# Stepwise edits to a minibinder against a CinA C-terminal domain-containing protein

The target was a CinA C-terminal domain-containing protein from Micrococcales.

Target sequence: MTTTAQPSAFLLALVRGLRERGLTLACAESLTAGRVAAAVADIPGASTVLQGGVVAYQNRVKHEVLGVDAQVLDTRGAVDPETARQMAAGARRLVGADIGVSTTGVAGPEPHQGKAVGTVWVGLAVGEELADQAAVVVGEGGEPQADGTVTAARLLQLDGDREAIRAQSTQAALAMVAELLGR

Starting minibinder: MSDYAIFYIEDGEARVRPVRPLSADELADLFEKHGFAVIVPRDDPELFERAREAVRRLVERRR

In silico complex, binder last:
Amino acid sequence: MTTTAQPSAFLLALVRGLRERGLTLACAESLTAGRVAAAVADIPGASTVLQGGVVAYQNRVKHEVLGVDAQVLDTRGAVDPETARQMAAGARRLVGADIGVSTTGVAGPEPHQGKAVGTVWVGLAVGEELADQAAVVVGEGGEPQADGTVTAARLLQLDGDREAIRAQSTQAALAMVAELLGR
Amino acid sequence: MSDYAIFYIEDGEARVRPVRPLSADELADLFEKHGFAVIVPRDDPELFERAREAVRRLVERRR
Repeated sequence: MTTTAQPSAFLLALVRGLRERGLTLACAESLTAGRVAAAVADIPGASTVLQGGVVAYQNRVKHEVLGVDAQVLDTRGAVDPETARQMAAGARRLVGADIGVSTTGVAGPEPHQGKAVGTVWVGLAVGEELADQAAVVVGEGGEPQADGTVTAARLLQLDGDREAIRAQSTQAALAMVAELLGR
Repeated sequence: MSDYAIFYIEDGEARVRPVRPLSADELADLFEKHGFAVIVPRDDPELFERAREAVRRLVERRR
């Protein structure tokens, strides 16, 4: 009895883990175009977990809605670890979630501002109460924000066409949230 | 069952519509057409108002 639900076994465990801990999730998505939020929303019981989020391609939306620092966008660009961290923090703040996760990167077919196709940053943001867990996920450089939020970013170097890069980014973002829960 | 509202801008004006369920295809379509979306639970007035205000500011700042 093989099913097409292999991704849903992972997602079932993730949603269950968040629900059991009373934790909520917000998504800030660029290249993934809402796939992270939708993947979570497909799981029974997800409405107690998914608070919502923002899908934003434009730097103006990243700045105005998600609060990404305009100087970061102007000097470092949209595909950058600091942009990813601030996107995650912005979504978390906007919908009042415990965890923010973000995706920003180059799905192709063209490079963007010197970044190769397949370059993707995944961001994560949590409050001080989850700081220890976030430090484990980060590996390098968790960054406290002025409001007590702790943020992290992870670089992906992905292969494939636009859709493959979007799918891998979606999976990697959700995997990063799962790592926060301790596995 | 998930009940969400999606806020977006169409033709320079803020729009909102409910969705049930939240669909990746629908979000991608709105995103491709309008360049962003804000998603909040439909039955949470505080979050609904936050989303509305965020989108209103985007509309105002276009001028």

All structures and binding effects reported here came from computational prediction, not laboratory measurement.

## 1. R62E

Variant R62E was predicted to be affinity-preserving. In the binder's second helix, R62 had rested against target R60, placing like charges together. Glutamate kept the packing and formed a salt bridge. That pairing may have been worth little because water competes for charged groups near a chain end. The parent sequence was retained.

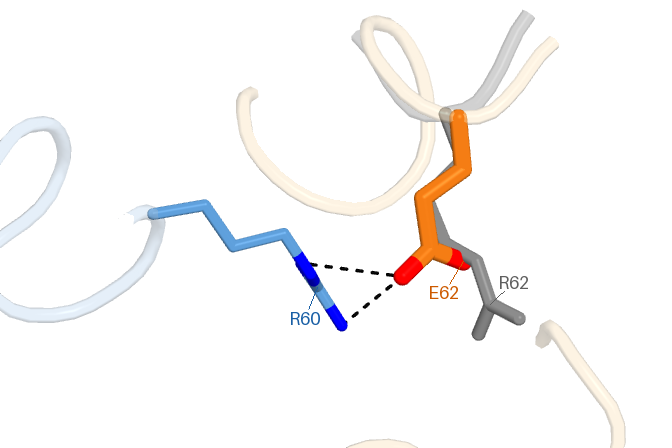
R62E beside target R60, with the old side chain in gray, the new one in orange and target residues in blue. Dashes in these pictures mark polar contacts in a single prediction; the text counts only contacts that most of the models share.

## 2. A24I and L47F

Introducing A24I and L47F gave a large decline in predicted binding. A24, in the binder's first helix, had only grazed target A38, while L47, in the second, had packed against target V95. The variant could not be reliably placed on the target. Either larger side chain might have crowded its surroundings, and both edits were dropped.

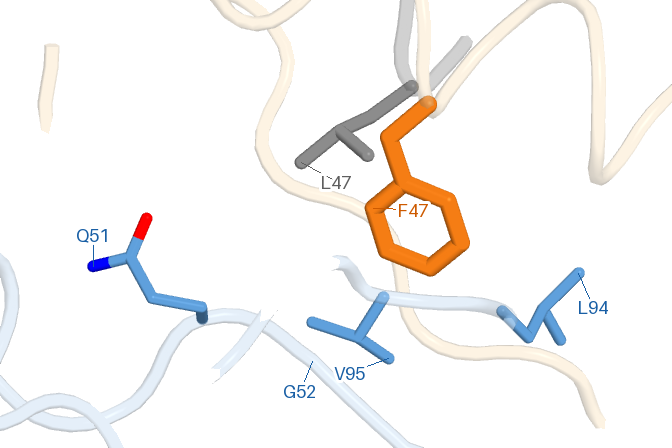
L47F with target Q51, G52, L94 and V95.

## 3. F36V

For the F36V variant, predicted affinity rose relative to the parent sequence. Position 36 lay in the binder's third strand, which paired with the target strand spanning G52 to V55. Valine touched target V61 as phenylalanine had, and binder A37 gained packing against target V55. A smaller, beta-branched residue favors strand geometry and may have let the strands sit closer. F36V was carried forward.

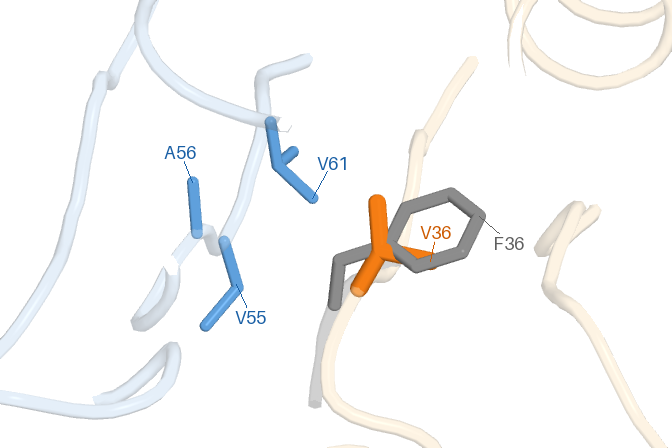
F36V with target V55, A56 and V61.

## 4. P41D

When P41D was put into the binder, predicted affinity fell. Proline, in the third strand, had packed against target Q51. Aspartate replaced that packing with a backbone hydrogen bond to Q51, and the salt bridge from binder E32 to target R162 disappeared. A short, negatively charged side chain may have covered this target loop poorly. The edit was discarded.

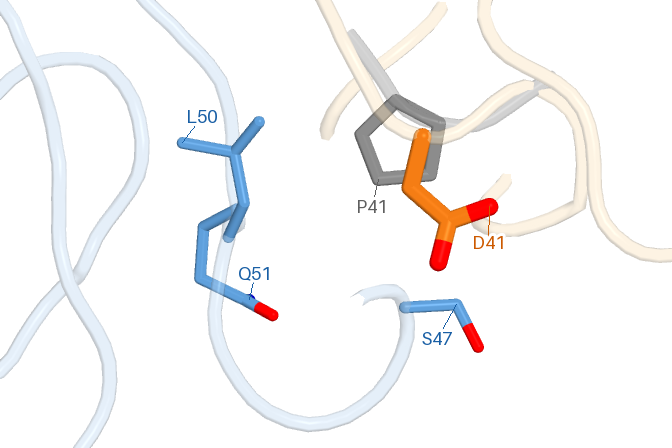
P41D with target S47, L50 and Q51.

## 5. Y4V and A54S

With Y4V and A54S introduced, the computed verdict for binding was severe impairment. Y4, in the binder's first strand, had packed against target L50 and hydrogen-bonded to its backbone. A54, in the second helix, had lain just within reach of target V65. No dependable binding arrangement emerged. Valine lacks tyrosine's reach and hydroxyl, and serine is less favorable in helices than alanine, so either could have contributed. Neither was kept.

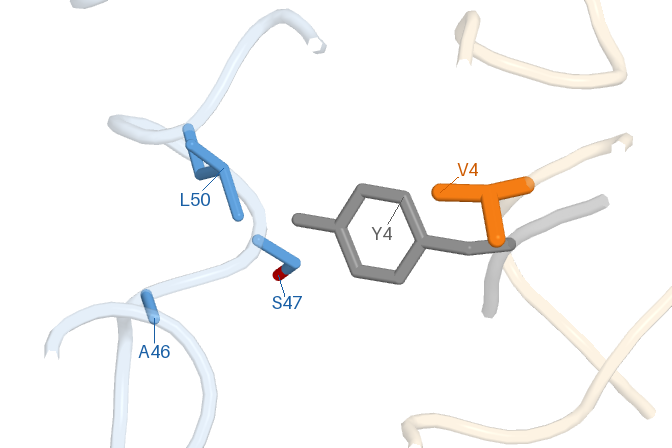
Y4V with target A46, S47 and L50.

## 6. V38Y and V40S

Variant V38Y/V40S was predicted to be strongly affinity-lowering. Both valines belonged to the binder's third strand, where V38 had packed against target V54 and V40 had brushed target Q51 and V95. The variant's position on the target was uncertain. A bulky ring, the loss of a nonpolar side chain, or both may have disturbed the strand pairing. The parent sequence stood.

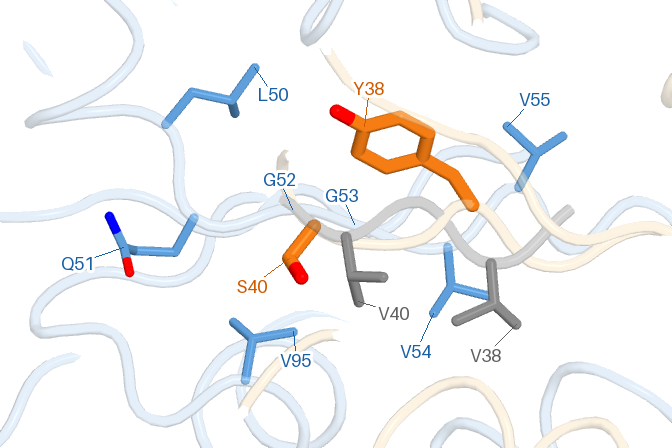
V38Y and V40S with target L50 through V55 and V95.

## 7. L58Q

Introducing L58Q produced a decline in predicted binding. Leucine, in the binder's second helix, had packed against target V61, E64 and V65 and made a backbone hydrogen bond to target R60. Glutamine retained only the packing with E64 and V65, and binder A37 lost its packing against target V55. A polar amide probably suited the valine-lined patch less well than leucine. The edit was rejected.

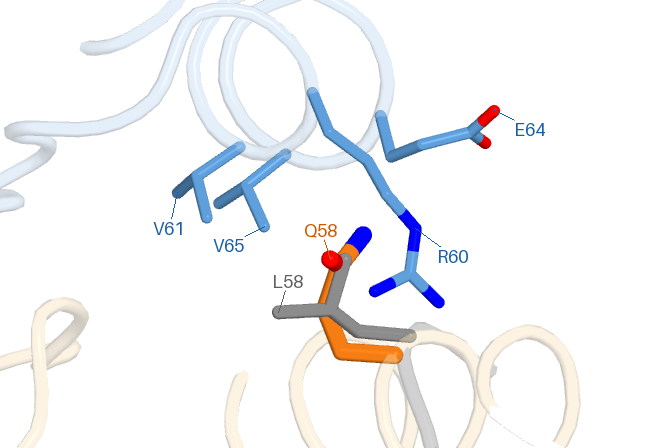
L58Q with target R60, V61, E64 and V65.

## 8. F31V and R61K

For the F31V/R61K variant, predicted affinity was higher than for the parent sequence. In the binder's first helix, F31 had contacted target A33, V55, A56 and Y57, whereas valine reached only V55 and Y57. In the second helix, K61 lay against target E64 as arginine had.

Binder I39 gained packing against target G53, while binder E32 lost its salt bridges to target R162 and R166. Less bulk at position 31 may have let the strand settle closer, but the separate contributions were unknown. Both edits entered the parent sequence.

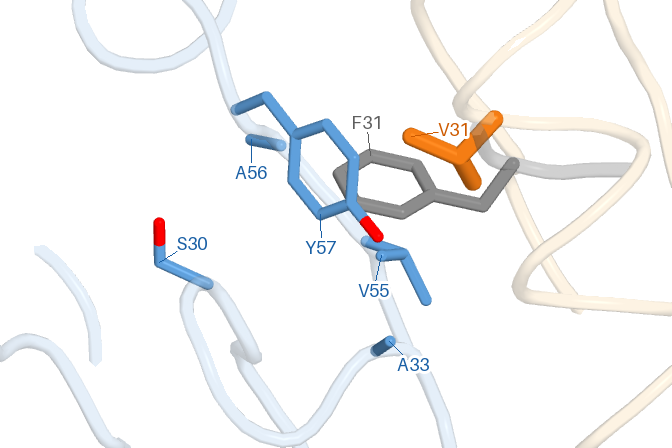
F31V with target A33, V55, A56 and Y57.

## 9. I39V

When I39V was put into the binder, predicted affinity held. This third-strand residue kept its backbone hydrogen bond to target G53, but the shorter valine no longer covered target G52 and G53. Binder S2 gained packing and a hydrogen bond with target S47, while binder Y4 picked up target A41 and lost its hydrogen bond to target L50. These changes may have offset one another. Isoleucine was retained.

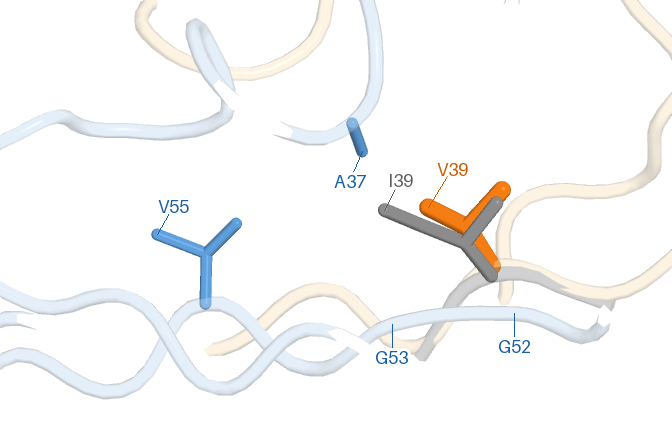
I39V with target A37, G52, G53 and V55.

## 10. L22M and A37L

With L22M and A37L introduced, the computed verdict for binding was essentially no change. In a binder loop, methionine covered target A37, A38 and A41 just as leucine had. At binder position 37, in the third strand, leucine preserved alanine's packing and backbone hydrogen bond with target V55. Binder I39 lost its packing against target G53. Both replacements were nonpolar and reached no new partners, which may explain the result. Neither was adopted.

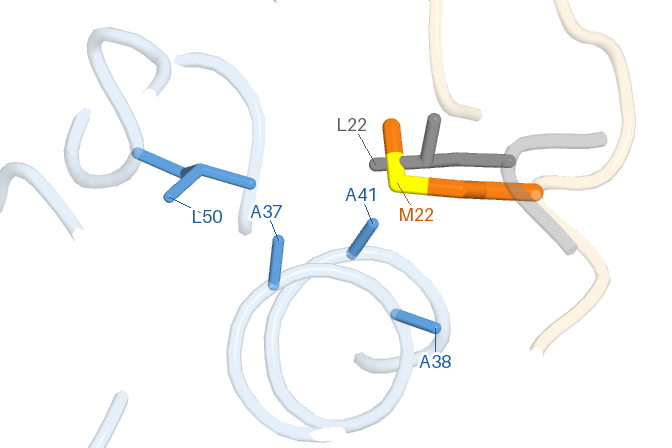
L22M with target A37, A38, A41 and L50.

## 11. P41I and L47W

Variant P41I/L47W was annotated as sharply affinity-lowering in the prediction. Binder P41 had rested on target Q51 and binder L47 on target V95, and the edited binder had no reliable modelled placement. As in step 2, an aromatic residue at position 47 accompanied a large loss, suggesting limited room there, although each case included another edit. The pair was discarded.

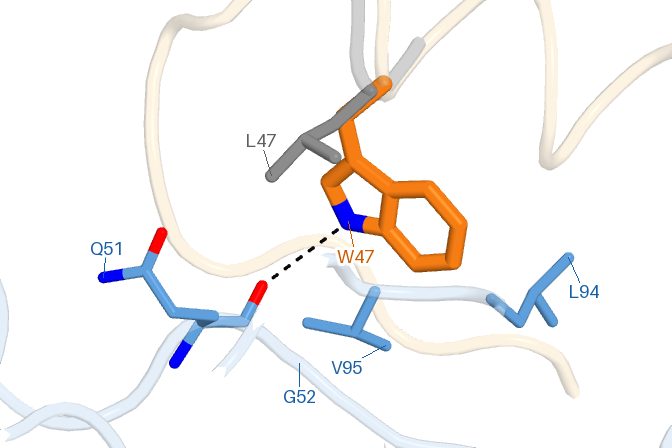
L47W with target Q51, G52, L94 and V95.

## 12. R62D

Introducing R62D gave no appreciable shift in predicted binding. Aspartate replaced the like-charge contact with target R60 by a salt bridge, but did not keep arginine's packing. Together with step 1, this suggested that the charge at the end of the binder's second helix mattered little. R62 remained.

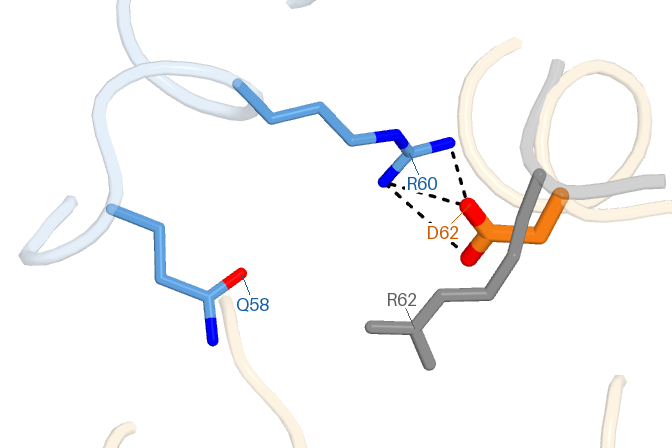
R62D with target Q58 and R60.

## 13. L47P and A54L

For the L47P/A54L variant, predicted affinity stayed level with the parent sequence. Both positions lay in the binder's second helix. Proline kept leucine's contact with target V95, and L54 packed against target L94, where alanine had only skimmed L94 and V65. Binder K61 gained a salt bridge to target E64, while binder L58 lost target V65. Proline may have been tolerated because it is compact and sat near the start of the helix. Neither edit was carried forward.

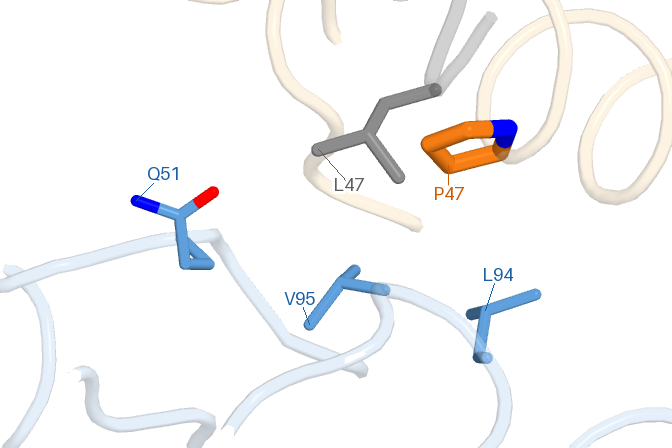
L47P with target Q51, L94 and V95.

## 14. L22M and L58Q

When L22M and L58Q were put into the binder, predicted affinity fell steeply. Unlike leucine, M22 made no consistent contact with target A37, A38 or A41. Q58 hydrogen-bonded to target E64 but gave up leucine's packing along target R60, V61, E64 and V65 and its backbone bond to R60. Binder I39 also lost its packing against target G52 and G53.

New salt bridges from binder D25 and E32 to target R35 and R162, respectively, did not compensate, nor did a backbone bond from binder G35 to target Y57. Step 7 pointed to L58Q as a contributor, though methionine, tolerated in step 10, may have deepened the loss here. Both edits were rejected.

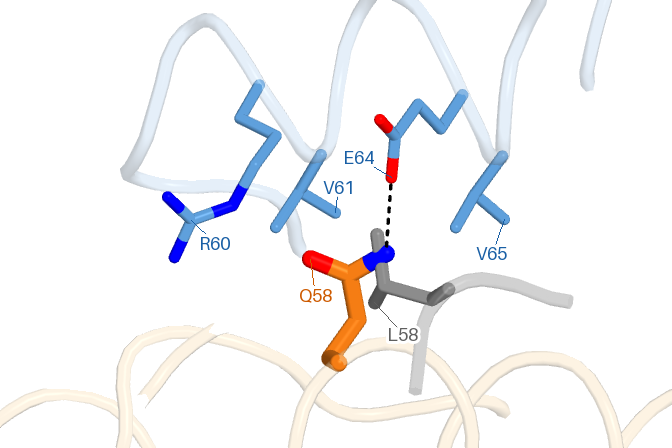
L58Q with target R60, V61, E64 and V65.

## 15. A24G and A28E

With A24G and A28E introduced into the binder's first helix, the computed verdict for binding was little or no change. Glycine lost alanine's packing against target R35 and only grazed target A33 and A38. Where A28 had made marginal contact with target A33 and Y57, glutamate packed against A33 and formed salt bridges with target R35 and R166. Binder K61 also gained a salt bridge to target E64. Glycine's lost packing and poor helix propensity may have cancelled an electrostatic benefit. The parent sequence was unchanged.

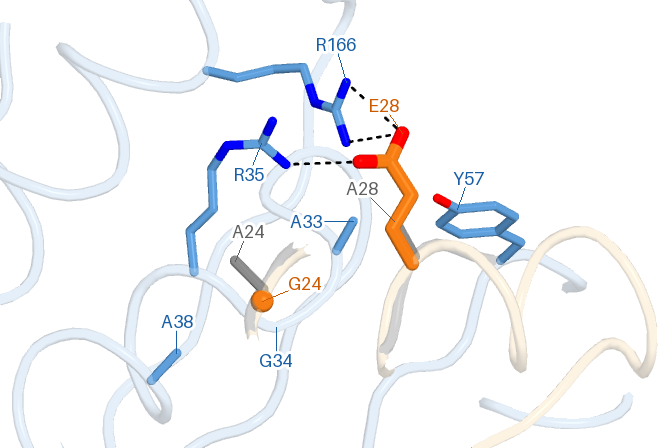
A28E and A24G with target A33, G34, R35, A38, Y57 and R166.

## 16. I9P and A28E

Variant I9P/A28E was predicted to be affinity-enhancing. Position 9, in the binder's first strand, had no persistent target contact before or after the edit. E28 again replaced alanine's marginal contacts with packing against target A33 and salt bridges to target R35 and R166, this time with binder A24 intact. Charge complementarity was a plausible explanation, but A28E was never tested alone, and proline could have acted through the binder's fold. Both edits were carried forward.

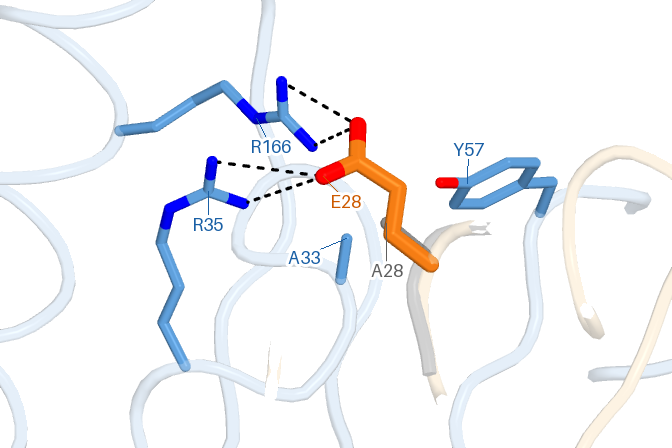
A28E with target A33, R35, Y57 and R166.

## 17. D3E

Introducing D3E left predicted binding about the same. Neither aspartate nor glutamate at this loop position near the binder's N-terminus engaged the target consistently. The edit preserved the charge and only lengthened the side chain, which was consistent with the neutral result. It was not kept.

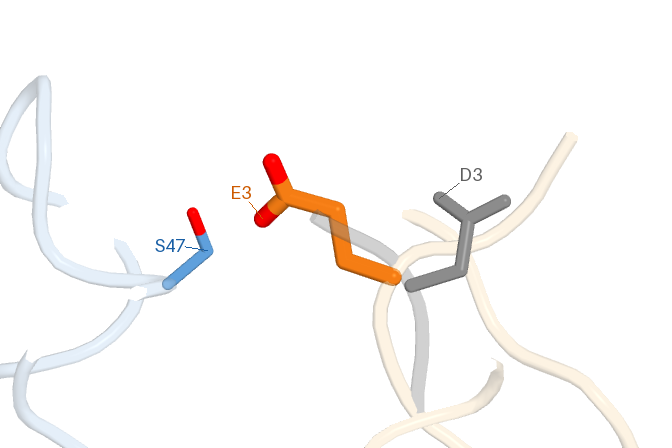
D3E with target S47.

## 18. P41R

For the P41R variant, predicted affinity remained close to that of the parent sequence. Proline had packed only against target Q51. Arginine packed against target L50 and Q51, made side-chain and backbone hydrogen bonds with Q51, and hydrogen-bonded to the backbone of target S47. Binder Y4 and L22 also gained packing against target A41 and A38, respectively. The richer contacts did not explain the flat outcome, although immobilizing and desolvating arginine may have offset them. Proline was retained.

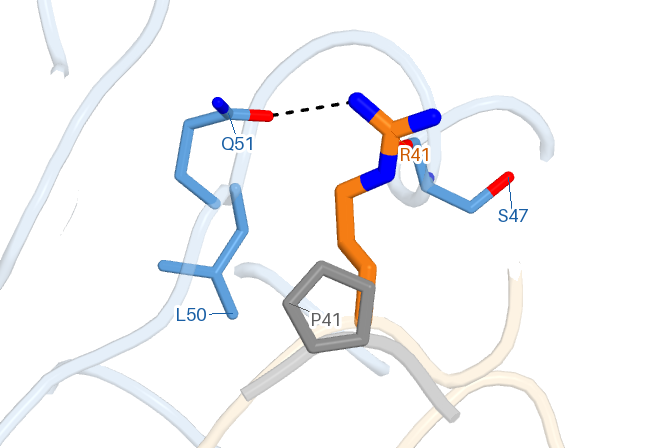
P41R with target S47, L50 and Q51.

## The final design and what the predictions favored

The best design came from step 16 and carried I9P, A28E, F31V, F36V and R61K. Its predicted binding was far better than that of the starting design, and its interface was modelled with confidence.

Final sequence: MSDYAIFYPEDGEARVRPVRPLSADELEDLVEKHGVAVIVPRDDPELFERAREAVRRLVEKRR

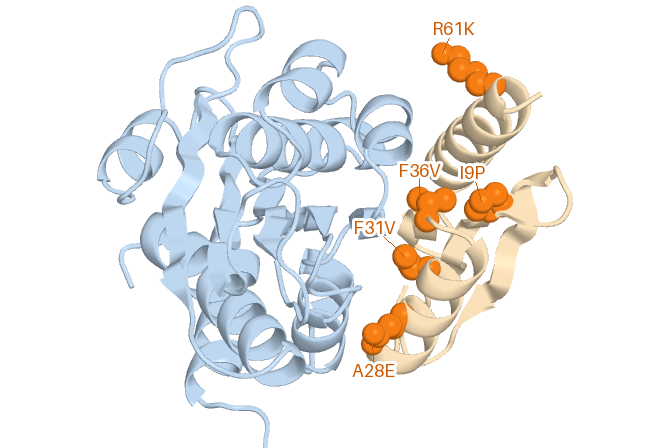
The whole final complex, with the target in pale blue, the binder in pale orange and side chains that differ from the start as orange spheres.

The predictions favored an interface built on strand pairing, with binder A37 and I39 making backbone hydrogen bonds to target V55 and G53. Modest nonpolar side chains suited this region: binder V36 against target V61, V38 against target V54, and I39 over the target glycines. Valine outperformed phenylalanine at binder position 36, and a similar change at 31, facing target V55 and Y57, was part of another predicted gain.

Around the strand, the favored binder kept L58 on target V61 and V65, a compact nonpolar residue at 47 against target V95, and R50 hydrogen-bonded to the backbone of target R93 and L94. Binder Y4 covered target L50, and binder L22 covered target A37 and A41. Glutamate at binder position 28 complemented target R35 and R166, with a predicted gain when A24 was retained and I9P accompanied it.

The predictions argued against glutamine at binder position 58 and aspartate at 41. Aromatic residues at 47 and the pairs Y4V/A54S and V38Y/V40S also warranted avoidance, although those losses could not be assigned to single edits. Extra polar contacts from R41 or an acidic residue at 62 brought no predicted advantage.